# Nanobody variants at the surface of an acyl carrier protein

The starting design is a 126-residue nanobody modelled against acyl carrier protein from Pseudoramibacter alactolyticus. All structures and binding effects described here are computational predictions, not measurements.

Target sequence: MDVMERLGDLIGENYNLDHVELREDTRLIEDLHLDSLDMVEMVVEIEDAFDIVIPEEKMEAMENIGDVVGVIEALSGK

Starting nanobody sequence: QVQLVESGGGLVQAGGSLRLSCAASGRTSSLKSVGWFRQAPGKEREIVGAIRFRIDSTYYADSVRGRVTISRDYAQNTVYLQMNSLKPEDTAVYYCAAVTKYGGRSGYSEDGYDYWGQGTQVTVSS

Predicted starting complex, target first:
């Protein structure tokens, strides 16, 4: 299962997506409406699911789903 | 799928303390957060505080600043609201509420919670 598919499953398990389609250009704040605590919690869920550690500067730079996929791929070696 | 039952309400003198309990049952492994709300007669239901389990983050409304503490007993699937220095203005029905998915709403409004208890009355006499 590729990273995008696994990430989509993870997000769907933890966040209500009735109002949004998950695409690489889907924005975390503007489209998913994640606040700062939601972002921290999403990162924790990703770290656990993919067995990685996301540095704070990478977390702060993530703006859309594609950014998240890129960070996961870089840190997990895919 | 999750049931919530509040307990611990009652009559207390101003300046006193009270601990409310929110016992969760059912599919509790999916719970993300529990919030405490209250509704005084003639007023809208308002957040008192909340806890996010995954990151152990707590939130408290300004109206109860410094007077309440939320804690969790994982073994008993129970969340507590410890209230101190109670005032007559704290008189209300208190509800616990829970969510299993975050919905993209302001995180502490009642619209963000899917499961609700029936409430427990707290009355603070002067």
């Amino acid at each position: 299962m590729d990273v995008m598919e696994r990430l989509g499953d993870l997000i769907g398990e933890n966040y209500n997506l009735d109002h949004v389609e998950l695409r690489e250009d889907t924005r975390l704040i503007e489209d998913l409406h994640l606040d700062s605590l939601d972002m921290v919690e999403m990162v924790v869920e990703i770290e656990d699911a993919f067995d990685i550690v996301i540095p704070e500067e990478k977390m702060e730079a993530m703006e859309n789903i594609g950014d998240v996929v890129g960070v996961i791929e870089a840190l997990s070696g895919k | 799928q999750v049931q919530l039952v509040e307990s611990g309400g009652g009559l207390v003198q101003a300046g006193g303390s009270l601990r409310l309990s929110c016992a969760a049952s059912g599919r509790t492994s999916s719970l993300k957060s529990v919030g405490w709300f209250r509704q005084a007669p003639g007023k809208e239901r308002e957040i008192v505080g909340a806890i996010r389990f995954r990151i152990d983050s707590t939130y408290y409304a300004d109206s109860v600043r410094g007077r309440v503490t939320i804690s969790r007993d994982y073994a008993q699937n129970t969340v507590y609201l410890q209230m101190n220095s109670l005032k007559p203005e704290d008189t209300a029905v208190y509800y616990c509420a829970a969510v299993t998915k975050y919905g993209g709403r302001s995180g502490y409004s009642e619209d963000g919670y899917d499961y609700w208890g029936q409430g427990t009355q707290v009355t603070v006499s002067s």

Residues are numbered sequentially along each chain, without an antibody numbering scheme. The nanobody's CDR2 faces an acidic, largely helical stretch of the target. Its Arg52 forms salt bridges with target Asp35, Asp38 and Glu41, its Arg54 pairs with Glu45 and Asp48, and its Ile55 rests against Glu41. In CDR3, Lys101 and Tyr102 lie along target Gly12 to Asn16, where a helix gives way to a loop. Lys32 of CDR1 reaches target Asn14 and Glu45.

Each design is compared with the parent sequence, meaning the best one up to that point.

## 1. K101L

If K101L is made, binding is likely to be far poorer, with no reliable pose predicted. The binder's Lys101 hydrogen-bonds to the backbone of target Gly12 and lies against Glu13, Asn14 and Tyr15. Leucine cannot make that side-chain bond and removes a positive charge near an acidic surface, losses that this parent apparently cannot absorb.

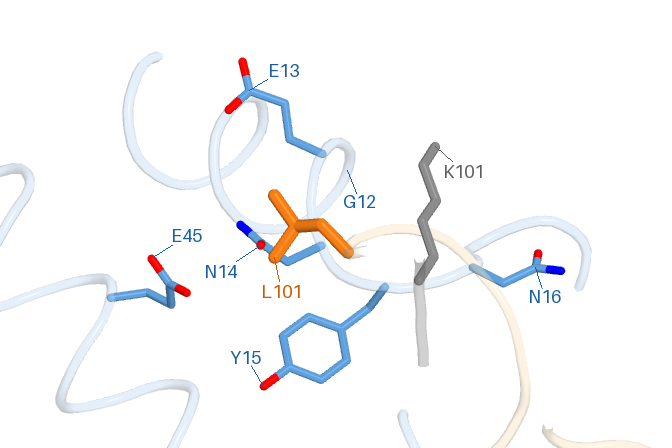
K101L is overlaid on the parent pose near target Gly12 to Asn16, with the old side chain gray, the new one orange and target residues blue. These views use one predicted model apiece and draw its polar contacts as dashes; a bond that most other predictions lack is treated as absent in the text.

## 2. R52D/S57F

The model estimates that R52D/S57F greatly diminishes binding, and it finds no convincing pose. Aspartate puts a negative charge where the binder's Arg52 pairs with target Asp35, Asp38 and Glu41, so repulsion is a plausible cause. The bulk added at position 57, where serine only grazes target Leu37, may also contribute.

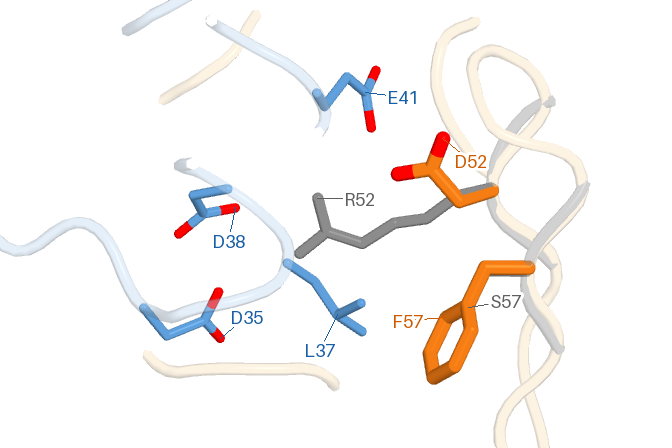
R52D/S57F is overlaid on the parent pose beside target Asp35, Leu37, Asp38 and Glu41.

## 3. R52G/S57Q/Y108M

Compared with the parent sequence, R52G/S57Q/Y108M produces much looser predicted binding and no dependable pose. Glycine removes Arg52's salt bridges and its packing against target Leu37. Because the binder's Ser57 and Tyr108 hardly reach Leu37, the lost arginine is the likeliest explanation, although it is not isolated.

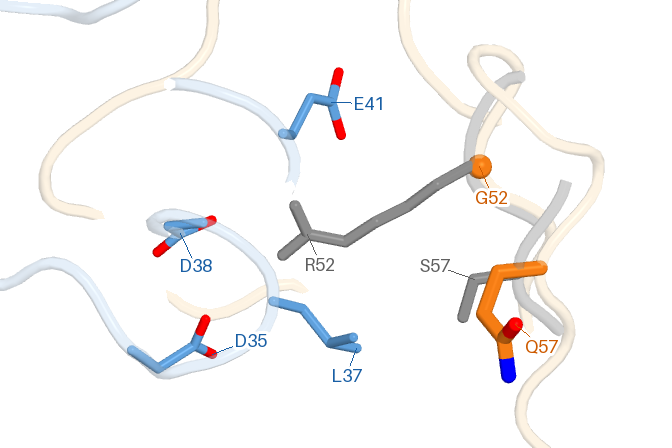
R52G and S57Q are overlaid on the parent pose near target Asp35, Leu37, Asp38 and Glu41.

## 4. R54K

The computed verdict on R54K is that it stabilizes binding. Like the arginine before it, the binder's Lys54 lies across target Glu41, Val44 and Glu45 and forms salt bridges with Glu45 and Asp48. Either long, positive side chain suits this helix face, and the unchanged contacts do not explain the gain. This design becomes the parent sequence.

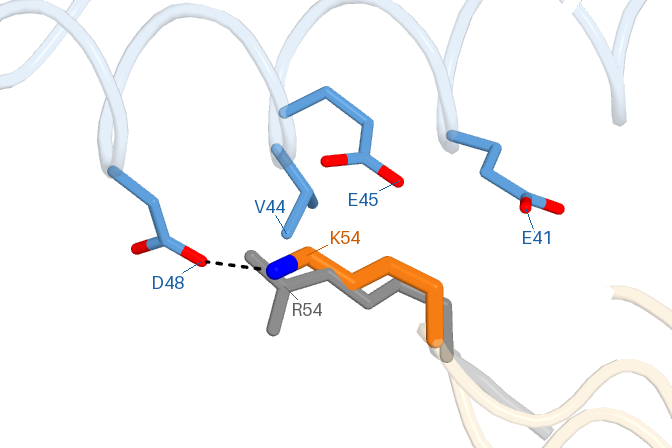
R54K is shown with target Glu41, Val44, Glu45 and Asp48.

## 5. R52Y/T100V

R52Y/T100V leaves the nanobody a far weaker predicted binder, without a trustworthy pose. Tyrosine might still cover target Leu37, but it cannot replace the salt bridges that Arg52 makes with Asp38 and Glu41 in this parent. The binder's Thr100 only brushes target Glu13, so suspicion again falls mainly on position 52.

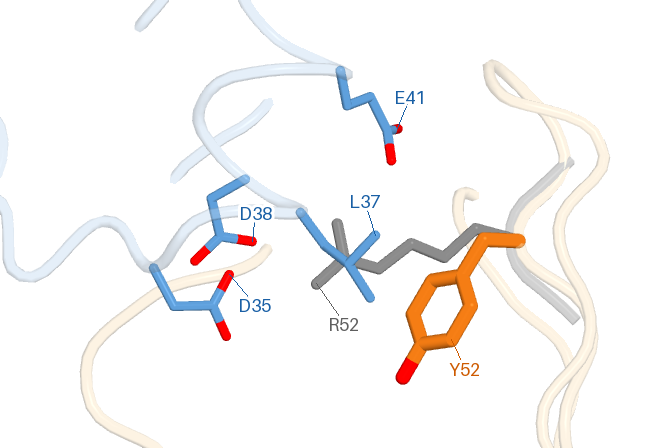
R52Y is overlaid on the parent pose beside target Asp35, Leu37, Asp38 and Glu41.

## 6. K54R/K101L/G104F

Introducing K54R/K101L/G104F brings an improvement in predicted binding. The restored Arg54 keeps the salt bridges to target Glu45 and Asp48. Leu101 gives up the hydrogen bond to Gly12 but lies against Asn14, Tyr15 and Asn16. The largest change is at binder position 104, where a glycine that scarcely meets the target becomes a phenylalanine nestled among Tyr15, Leu17, Val20, Leu32 and Leu34.

Burying an aromatic ring in this hydrophobic patch plausibly drives the gain. Indeed, this design differs from the unsuccessful design 1 only by G104F. All three mutations carry forward.

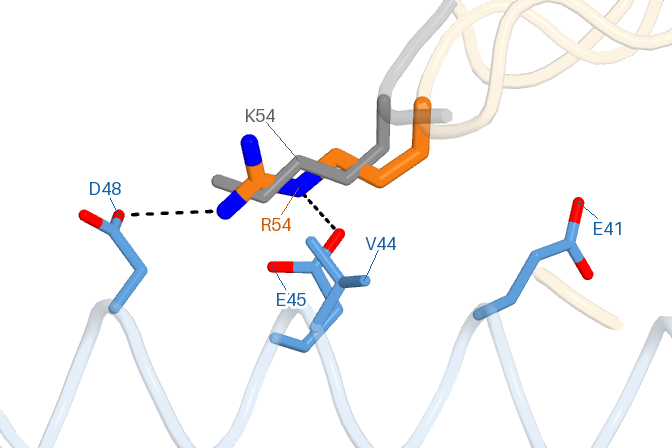
K54R is shown with target Glu41, Val44, Glu45 and Asp48.

## 7. F104Y

With F104Y, binding is likely to be much poorer, and the model settles on no clear pose. The only addition is a hydroxyl on the ring that sits among target Tyr15, Leu17, Val20, Leu32 and Leu34. The patch may lack either room or a hydrogen-bonding partner for it.

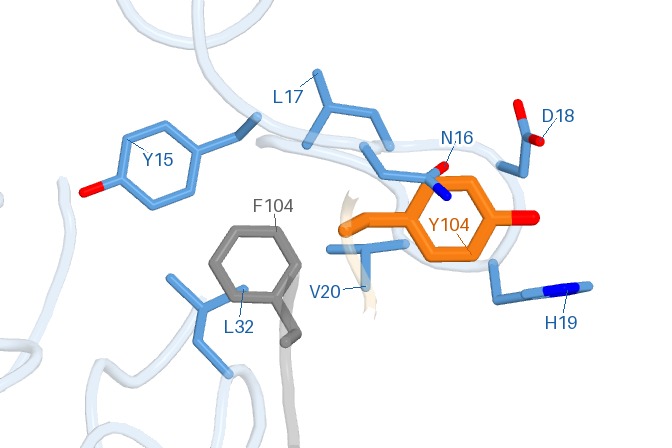
F104Y is overlaid on the parent pose near target Tyr15 to Val20 and Leu32.

## 8. R52K/Y102R

By the model's estimate, R52K/Y102R sharply diminishes binding, leaving the pose unresolved. Lysine keeps the charge at binder position 52 but lacks the broad guanidinium group that engages target Asp38 and Glu41. In this parent, Tyr102 pairs its backbone with target Asn14 and Asn16, packs against Tyr15 and Glu41, and hydrogen-bonds to Glu45. Either substitution could be responsible, but extra positive charge evidently does not suffice.

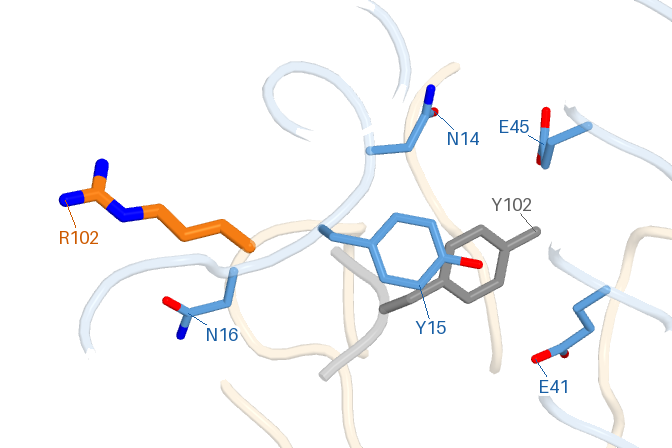
Y102R is overlaid on the parent pose beside target Asn14, Tyr15, Asn16, Glu41 and Glu45.

## 9. S57N/G103K

Relative to the parent sequence, S57N/G103K gives tighter predicted binding. The binder's Asn57 rests against target Leu37, which serine only grazes. Lys103 lightly touches target Tyr15, whereas glycine makes no persistent contact. Closer packing and added positive charge near an acidic protein could both help, and their effects cannot be separated. Both mutations are retained.

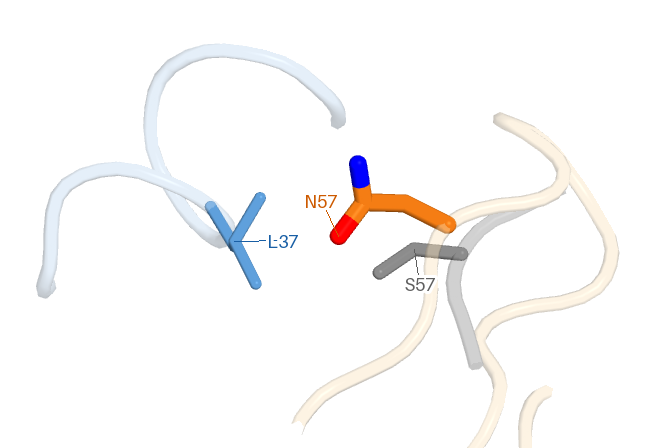
S57N is shown with target Leu37.

## 10. F104Q/Y108S

F104Q/Y108S is judged strongly destabilizing for binding in the prediction, which yields no credible pose. Glutamine offers a polar amide to the patch around target Leu17, Val20, Leu32 and Leu34, probably a poor substitute for the phenyl ring. The binder's Tyr108 has little contact with target Leu37, though its replacement could affect the shape of CDR3.

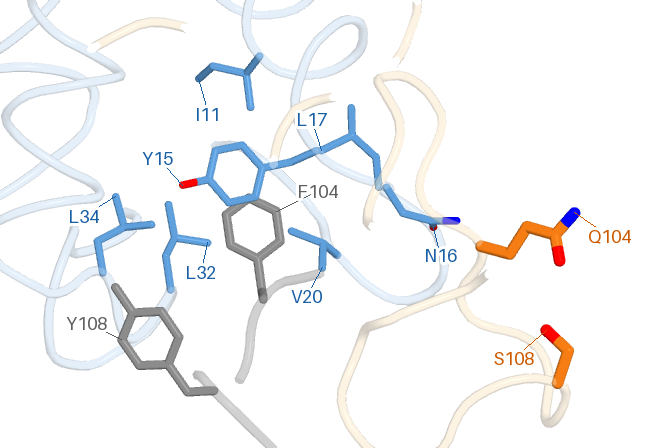
F104Q/Y108S is overlaid on the parent pose near target Ile11, Tyr15, Leu17, Val20, Leu32 and Leu34.

## 11. L101F/Y102F/Y108R

L101F/Y102F/Y108R makes the nanobody a much weaker binder in the model, with no well-defined pose. Position 101 gains a rigid ring where leucine lies against target Glu13 to Tyr15. Position 102 loses the hydroxyl that bonds to target Glu41 in this parent, and position 108 gains a charge near Leu37. The contacts do not show which change matters most.

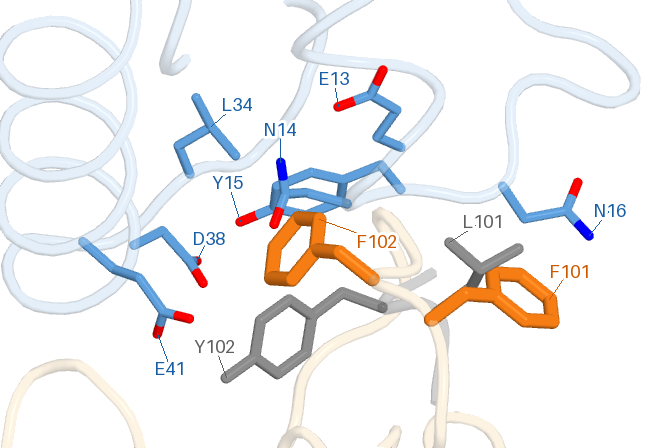
L101F and Y102F are overlaid on the parent pose near target Glu13 to Asn16, Leu34, Asp38 and Glu41.

## 12. N57V/L101R/Y102F

Introducing N57V/L101R/Y102F leads to a decline in predicted binding, although a pose is retained. The binder's Val57 still meets target Leu37, and Arg101 gains a hydrogen bond to the Gly12 backbone. Phe102 preserves the backbone pairing with Asn14 and Asn16 and the packing against Tyr15 and Glu41, but loses the hydrogen bond to Glu41. That loss is a reasonable explanation, though the valine may also cost something. The parent sequence stays.

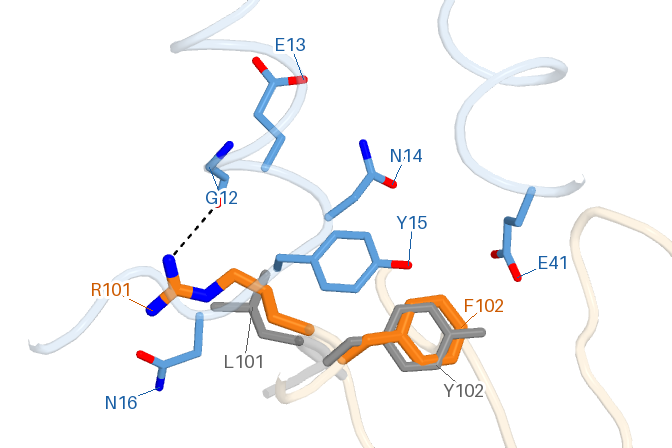
L101R and Y102F are shown with target Gly12 to Asn16 and Glu41.

## 13. K32L/R52Y/R105S

If K32L/R52Y/R105S is made, binding is expected to be far poorer, and no reliable pose emerges. The mutations remove a positive charge from each CDR. At stake are Lys32's hydrogen bond to target Asn14, Arg52's salt bridges to Asp35, Asp38 and Glu41, and Arg105's hydrogen bond to His33. Any of these losses could contribute.

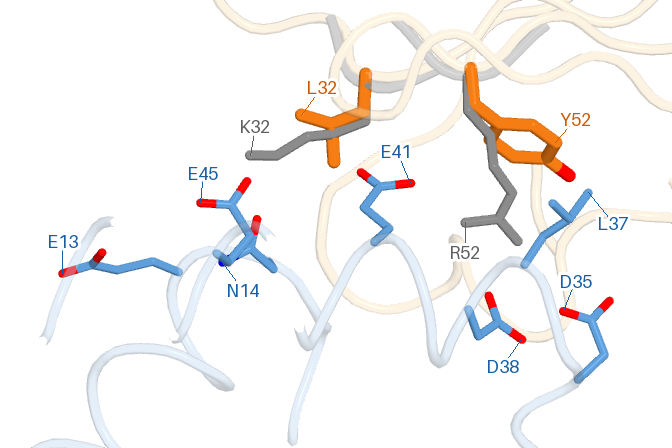
K32L and R52Y are overlaid on the parent pose near target Glu13, Asn14, Asp35, Asp38, Glu41 and Glu45.

## 14. R54H/Y108H

The model estimates that R54H/Y108H greatly reduces binding, and it cannot place the nanobody with confidence. Histidine is shorter than arginine and mostly uncharged at neutral pH, so at binder position 54 it is unlikely to sustain salt bridges with target Glu45 and Asp48. Tyr108 only skims target Leu37, but its mutation cannot be discounted.

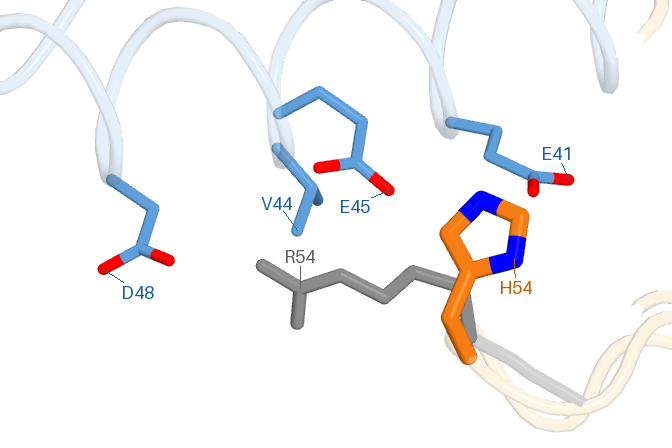
R54H is overlaid on the parent pose beside target Glu41, Val44, Glu45 and Asp48.

## 15. L101R/K103H

Set against the parent sequence, L101R/K103H produces tighter modelled binding. The binder's Arg101 hydrogen-bonds to the backbone of target Gly12, as the original lysine does, and extends along Glu13 to Asn16. His103 rests against Asn16, replacing lysine's marginal contact with Tyr15. Neither mutation can take sole credit, and both carry forward. Arg101 makes the same contacts in design 12, which suggests that the decline there arises from the accompanying mutations.

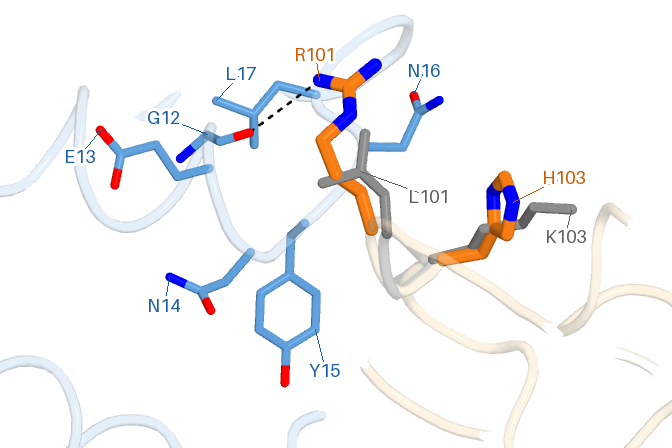
L101R/K103H is shown with target Gly12 to Leu17.

## 16. I55F/Y102F/F104Y

The computed verdict on I55F/Y102F/F104Y is that it severely destabilizes binding, with no convincing pose. The design enlarges the binder's Ile55 beside target Glu41, removes Tyr102's hydrogen bond to that glutamate, and again brings a hydroxyl to the hydrophobic patch. F104Y is very damaging alone in design 7 and may be sufficient here.

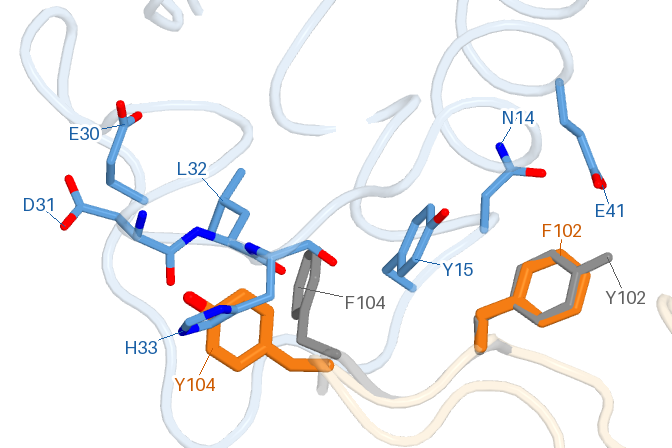
Y102F and F104Y are overlaid on the parent pose near target Asn14, Tyr15, Glu30 to His33 and Glu41.

## 17. R101S/Y102K

R101S/Y102K leaves a much weaker predicted binder whose placement is uncertain. Serine is probably too short to reach target Gly12 or cover Glu13 to Asn16. Lysine at binder position 102 could in principle keep the backbone pairing, but it lacks the ring that lies against target Tyr15 and Glu41. Both changes plausibly loosen the hold of CDR3.

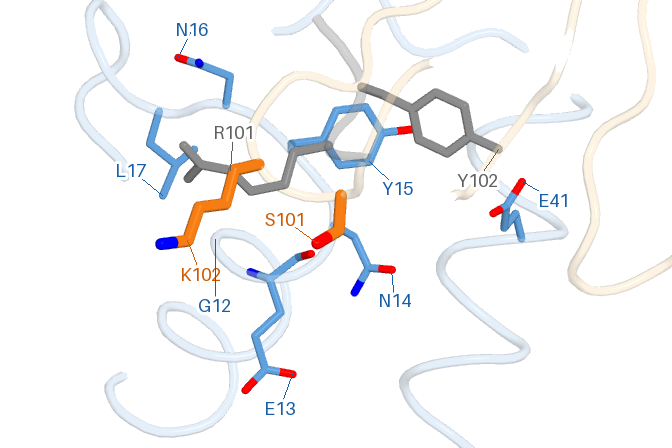
R101S/Y102K is overlaid on the parent pose near target Gly12 to Leu17 and Glu41.

## 18. R54H

Introducing R54H results in a steep decline in predicted binding and no dependable pose. This isolates a mutation from design 14, albeit in a later parent. Arginine and lysine both span target Glu41 and Val44 and pair with Glu45 and Asp48, so histidine probably lacks the necessary reach and charge.

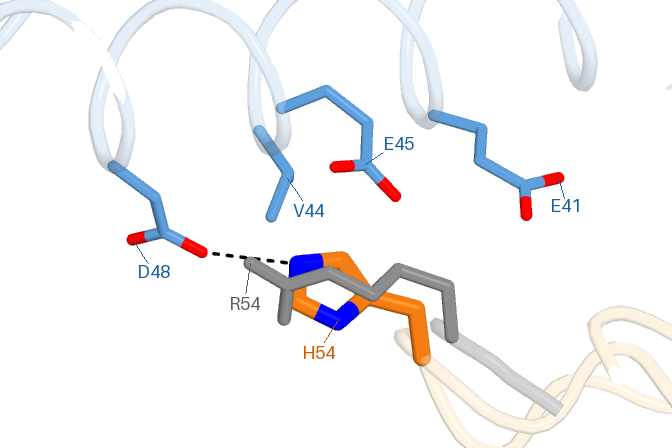
R54H is shown with target Glu41, Val44, Glu45 and Asp48.

## What the predictions favor

The best sequence is design 15, which carries S57N/K101R/G103H/G104F relative to the start. Its predicted binding is far better than the starting design's, and its interface is modelled with confidence.

Final nanobody sequence: QVQLVESGGGLVQAGGSLRLSCAASGRTSSLKSVGWFRQAPGKEREIVGAIRFRIDNTYYADSVRGRVTISRDYAQNTVYLQMNSLKPEDTAVYYCAAVTRYHFRSGYSEDGYDYWGQGTQVTVSS

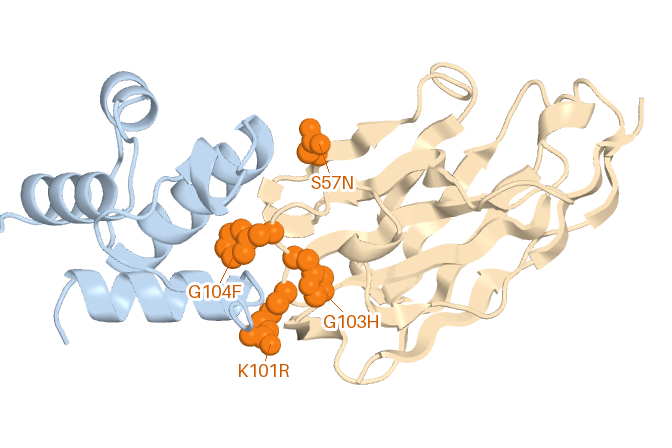
The final complex has the target in pale blue, the binder in pale orange and the side chains that differ from the start as orange spheres.

On the target's acidic helix, the predictions favor long, positive side chains. Binder position 54 accepts arginine or lysine opposite Glu45 and Asp48. Position 52 appears to need arginine opposite Asp38 and Glu41, although it is never mutated alone.

In CDR3, they favor phenylalanine at 104 to cover target Tyr15, Leu17, Val20, Leu32 and Leu34, and tyrosine at 102 to combine backbone pairing, ring packing and a hydrogen bond to Glu41. Position 101 suits a long donor that reaches target Gly12, with leucine tolerated when Phe104 is present. The binder's Asn57 and His103 add contacts with target Leu37 and Asn16, while Lys32 and Arg105 hydrogen-bond to Asn14 and His33, though their individual contributions are unresolved.

The changes to avoid, on these predictions, are histidine at 54, a polar group at 104, even a single hydroxyl, and probably any replacement of Arg52 or Tyr102.